Mutating a minibinder against a Methanospirillum protein adenylyltransferase

The target is a protein adenylyltransferase from Methanospirillum, or possibly one domain of it.

Target sequence: MTSAIKPEAIFSPLHQSLNVVKERYHVDKLAIFGSCARGDAHDDSDIDILVDFAPGADLLDLSGLKLYYEDIFGRAVDVVPRRAIREELRCNTCRCDRHMRKNFNI

Starting binder sequence: SNLAEIFKGLDKMIVLSQDGNTITVEVYVYGKRVRRRATLRFKASMSSKDIFRVVMNRLIKFAHEVKAEERRLNQ

Every structure and outcome here is a computed prediction, and none rests on a binding measurement.

1. The first variant is D11N+Y30F. In the starting binder, which serves as the baseline, D11 on the first strand and Y30 on the second lie against the target's H99 and N103, respectively, and hydrogen-bond to them. The predicted effect is strongly negative, and both mutations are dropped. The variant has no reliable placement on the target, so its contacts cannot be read. Losing the aspartate's charge or the tyrosine's hydroxyl could weaken those bonds, but the pair does not reveal whether either change is responsible.

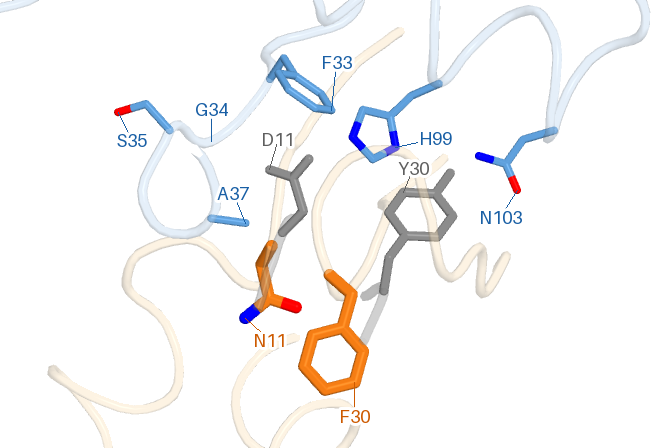
D11N+Y30F laid onto the baseline pose near the target's H99 and N103, with old side chains in gray, new ones in orange and target residues in blue. Only one of the repeated predictions is pictured each time, with dashes for its possible hydrogen bonds; the text goes by what most predictions agree on, which may be fewer bonds.

2. R35E reverses a charge on the binder's third strand, where the arginine has no lasting contact with the target. This variant comes out far behind in the prediction and is discarded. No convincing bound arrangement emerges, and the contacts offer no explanation. The charge may matter to the binder's own fold or to longer-range attraction.

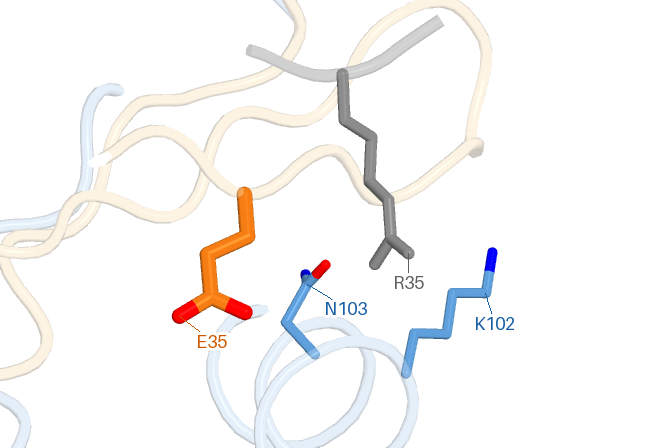
R35E laid onto the baseline pose, with the target's K102 and N103.

3. L16F enlarges a hydrophobic side chain on the binder's first strand. The leucine nestles among the target's F11, H15, L18 and I32, while its backbone hydrogen-bonds to that of the target's L30. The mutation is predicted to destabilize the complex, so leucine stays. Phenylalanine keeps the backbone bond and reaches the side of the target's L14 and L30, but leaves H15. The binder's I14 also shifts its packing from the target's F11 to I32, while the binder's V55 comes against F11. The rigid ring probably forces a rearrangement in a pocket that leucine already fills well.

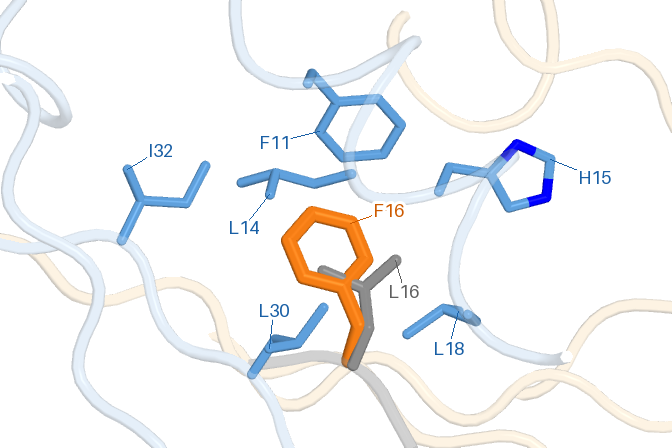
L16F among the target's F11, L14, H15, L18, L30 and I32.

4. K12T puts a short, branched residue on the binder's first strand, where the lysine's only contact is a hydrogen bond between its backbone and that of the target's G34. The result is a predicted gain, and this variant becomes the baseline. Threonine preserves that bond, adds its own to the G34 backbone, and both touches and hydrogen-bonds to the target's R38. Elsewhere, the binder's L3, F7 and L16 now meet the target's D40, R38 and L14, respectively. A compact, uncharged residue plausibly sits more easily beside R38 than a long, positive one, letting the binder's first helix settle against the target too.

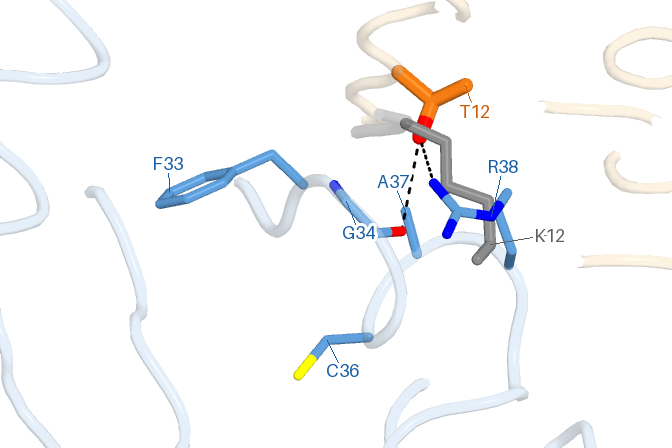
K12T beside the target's F33, G34, A37 and R38.

5. D11Q replaces a binder aspartate that, in this baseline, only grazes the target's H99, N103 and F104. The mutation is predicted to be tolerated, but brings no advantage and is not kept. Glutamine finds no stable partner, and the binder's T12 loses its hydrogen bond to the target's R38. Neither the charge at position 11 nor that particular bond seems essential in this setting.

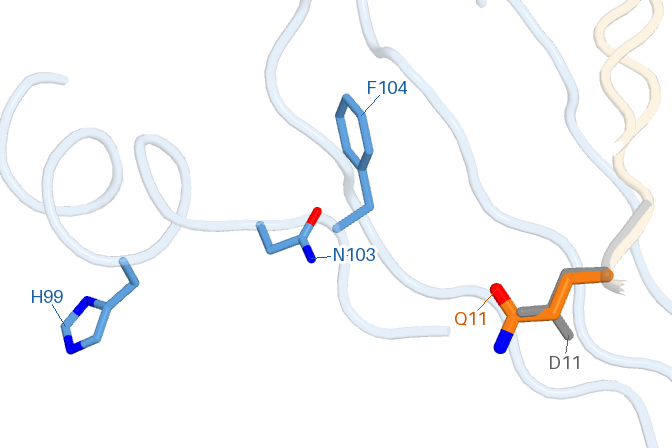
D11Q near the target's H99, N103 and F104.

6. V15R+I23G alters two neighboring strands of the binder. V15 rests on the target's K29 and A31, and I23 on its H15 and L18. The pair comes out about level in the prediction, leaving the baseline in place. Arginine retains the valine's packing and forms a salt bridge with the target's D52, but also approaches the positive K29 and R82. Glycine gives up the isoleucine's contacts. The binder's V25 gains contact with the target's F11, while its L3 leaves the target's D40 and its T12 loses the hydrogen bonds that threonine had added. Gains and losses may cancel, so neither mutation can be assumed harmless alone.

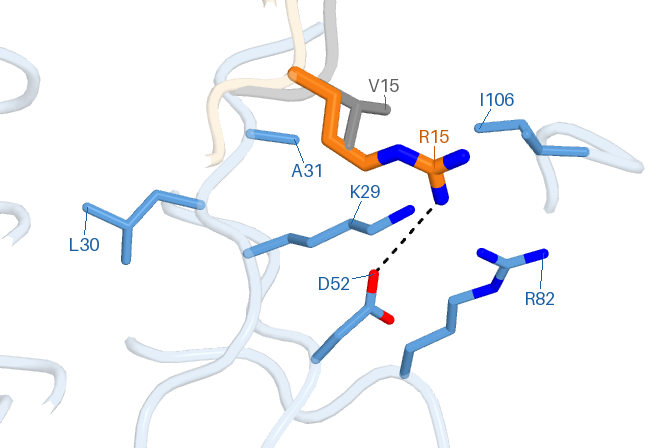
V15R with the target's K29, A31, D52 and R82.

7. N21E introduces a negative charge in a binder loop, at an asparagine that makes no regular contact with the target. The predicted effect is neutral, and the baseline keeps N21. Glutamate likewise stays clear of the target, which probably leaves its charge little to act on.

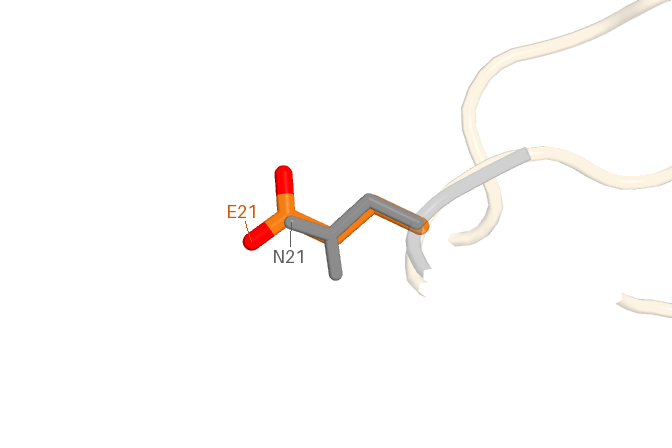
N21E, with no target residue close enough to be drawn.

8. Y30F, now on its own, removes the hydroxyl from a binder tyrosine that currently leans on the target's F104. The prediction shows neither gain nor loss, and the mutation is set aside. The phenylalanine ring lies against the target's N103 instead, so the hydroxyl appears dispensable here. This does not pin the outcome of variant 1 on D11N, because the baseline and its contacts have since changed.

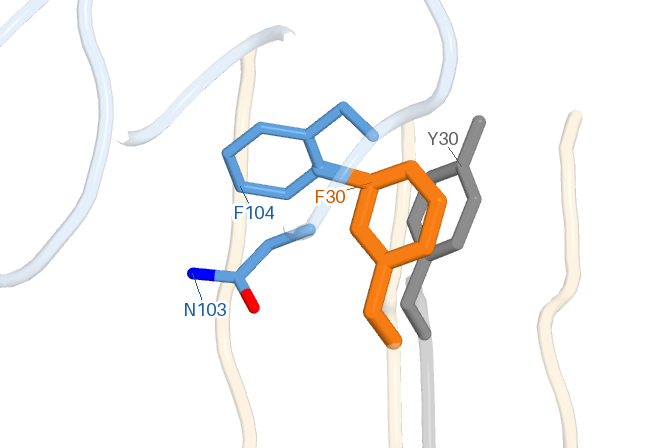
Y30F next to the target's N103 and F104.

9. S48N+F52R changes the face of the binder's second helix. S48 sits against the target's S12 and H15 and hydrogen-bonds to H15 and Q16, while F52 covers the target's P7, E8 and F11. A large predicted loss follows, and the pair is rejected. Asparagine still touches this stretch of target helix and bonds to H15, but no longer to Q16. Arginine forms a salt bridge with E8 and stays against F11, but loses P7. An exposed salt bridge may be poor compensation for an aromatic ring on a hydrophobic patch, and asparagine may crowd the serine's site. The two effects cannot be separated.

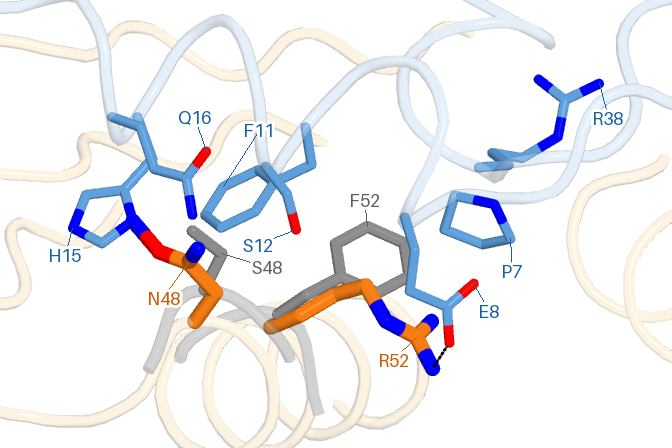
S48N+F52R facing the target's P7, E8, F11, S12, H15 and Q16.

10. S45D places an acidic side chain in the loop leading into the binder's second helix, where serine has no persistent target partner. It is predicted to make little difference and is not carried forward. Aspartate finds no partner either, consistent with a position outside the interface.

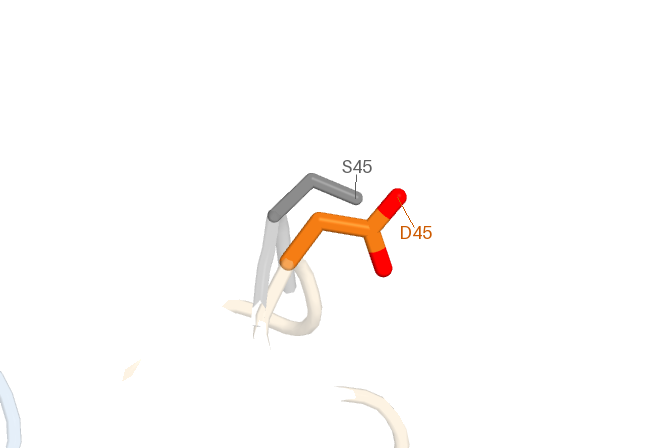
S45D, with no target residue near enough to appear.

11. L3I moves the branch point of a side chain on the binder's first helix, where leucine touches the target's D40. This variant comes out even with the baseline in the prediction, so L3 remains. Isoleucine keeps D40 and also reaches the target's R38. Extra nonpolar contact with these charged loop and helix residues apparently counts for little.

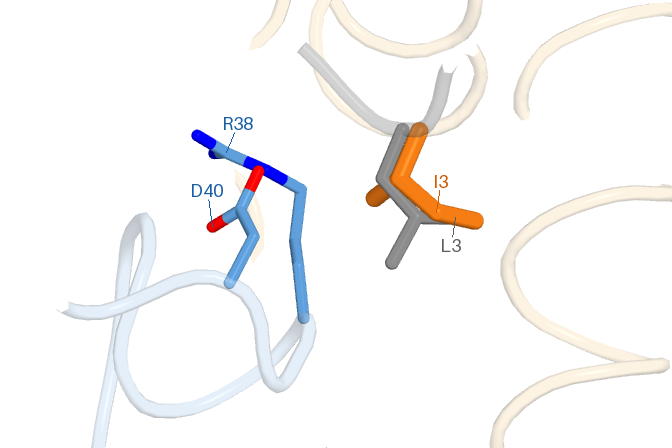
L3I beside the target's R38 and D40.

12. T12P+V29M combines mutations on the binder's first and second strands. T12 hydrogen-bonds to the target's G34 and R38 and rests against R38, whereas V29 has no consistent target contact. The pair is predicted to be advantageous and becomes the new baseline. Proline, which has neither a backbone NH nor a hydroxyl, gives up the hydrogen bonds and fits against the target's A37 and R38. Methionine stays off the target. The binder's first helix finds new partners: A4 forms a backbone hydrogen bond with the target's R38 and touches D40, while L3 moves from D40 to the target's P7. The binder's L16 and M56 lose contact with the target's L14 and R38, respectively. Proline may fix the backbone in a shape that presents the helix well, but methionine could contribute from within the binder, so the credit belongs to the pair.

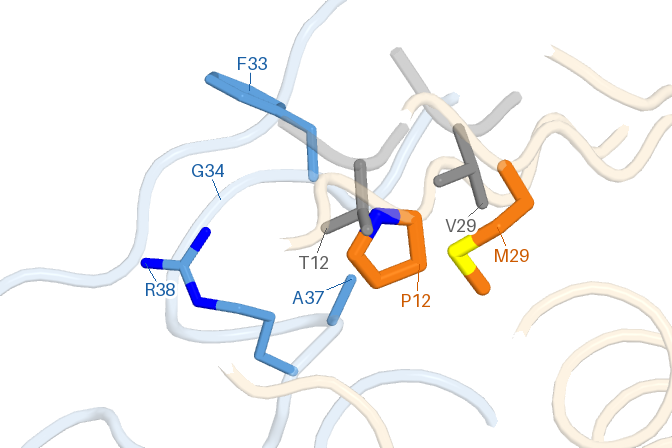
T12P+V29M, with the target's F33, G34, A37 and R38.

13. D11E+I51M lengthens two binder side chains. D11 now forms a salt bridge with the target's R38, and I51 on the second helix lies against the target's F11 and H15. The predicted effect is negligible, and neither mutation is adopted. Glutamate maintains the salt bridge, methionine keeps the same neighbors, and the binder's V15 picks up the target's I106. Each replacement preserves the original chemistry, which likely explains the tie.

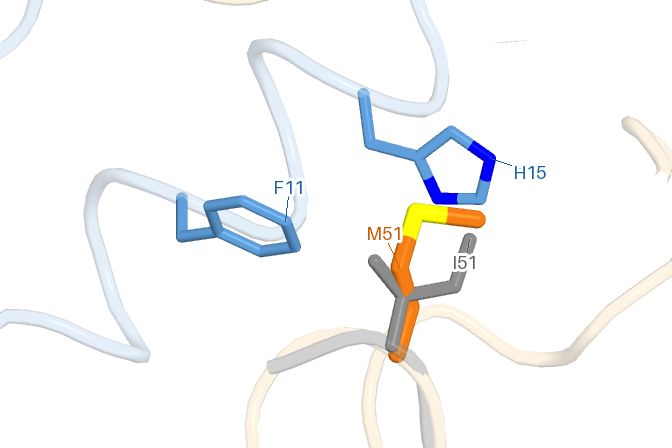
I51M against the target's F11 and H15.

14. P12Y puts a large aromatic residue where the binder's proline touches the target's A37 and R38. The variant comes out behind in the prediction, and proline is retained. Tyrosine restores the backbone hydrogen bond with the target's G34 and lies against that glycine, but leaves A37 and R38. The contacts of the binder's L3 and A4 with the target's P7, R38 and D40 disappear as well. Since M29 is still present, this suggests that position 12 governs how the first helix docks. Like the original lysine, tyrosine seems too large to settle against R38.

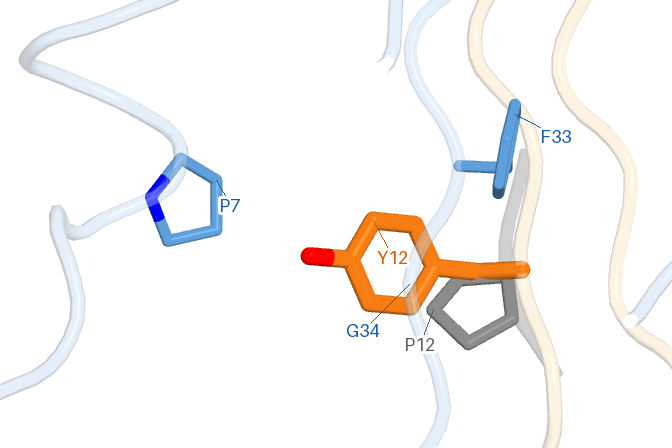
P12Y, with the old binder laid onto the new pose near the target's P7, F33 and G34.

15. K61E reverses a charge on the binder's second helix, at a lysine that does not reliably reach the target. The prediction is essentially unchanged, and the baseline stands. Glutamate makes no contact either. Set beside R35E, this shows that a lack of contacts alone does not tell whether a charge reversal will be tolerated.

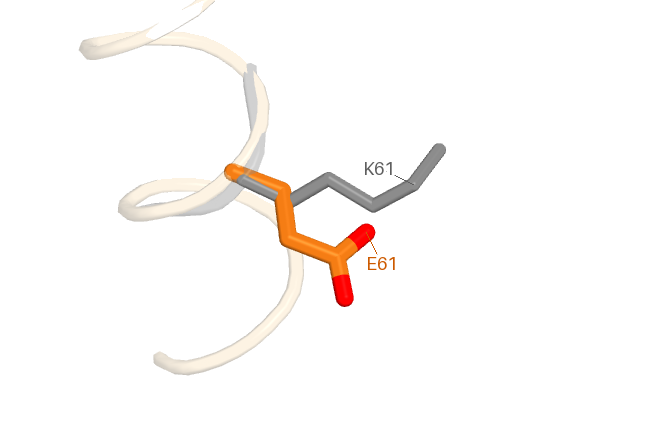
K61E, with no target residue within drawing range.

16. K49S shortens a side chain on the binder's second helix, where lysine just brushes the target's E8. It is predicted to be tolerated without benefit, so lysine stays. Serine hydrogen-bonds to E8, but such a bond at the edge of the interface probably does little more than replace one with water.

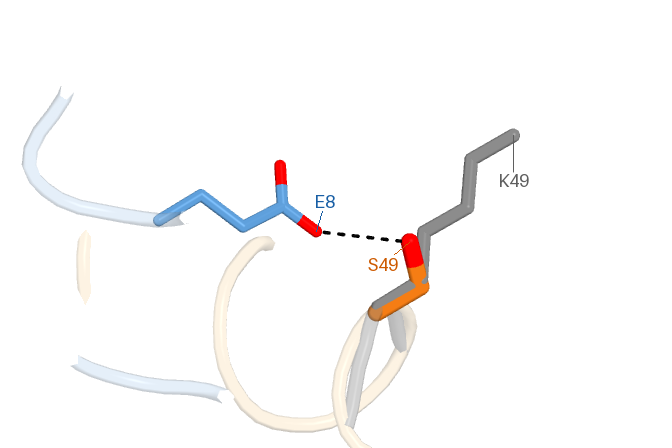
K49S near the target's E8.

The best design overall is variant 12, which carries K12P+V29M relative to the start. It comes out far ahead of the starting binder in the prediction, and its interface is modelled with confidence.

Final binder sequence: SNLAEIFKGLDPMIVLSQDGNTITVEVYMYGKRVRRRATLRFKASMSSKDIFRVVMNRLIKFAHEVKAEERRLNQ

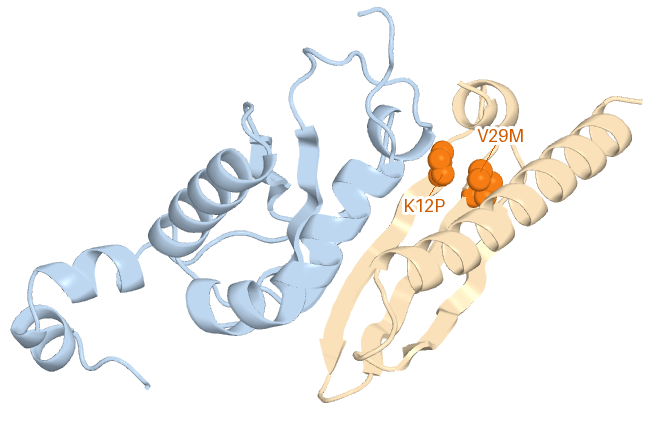
The whole final complex, with the target in pale blue, the binder in pale orange and the side chains that differ from the start as orange spheres.

The predictions favor a binder that pairs a strand with the target's sheet and covers the adjacent helix. The binder's I14 and L16 supply backbone hydrogen bonds to the target's I32 and L30. Together with the binder's I23, I51 and F52, they also provide hydrophobic cover for the target's F11, H15 and L18. Leucine is preferred to phenylalanine at binder position 16, and the small, polar S48 with the aromatic F52 is much preferred to asparagine with arginine. The binder's E26 complements the target's K29, though it was never varied.

Around the target's A37 and R38, the predictions favor a compact, uncharged residue at binder position 12: threonine over lysine, and proline, accompanied by M29, over both. In that arrangement the binder's first helix reaches the target's P7, R38 and D40, and an acidic residue at binder position 11 can pair with R38. They argue against a long or bulky side chain at position 12 and, on the evidence of the starting binder, against R35E and D11N+Y30F. The changes tried at the binder's peripheral positions 21, 45, 49 and 61 offer no predicted benefit.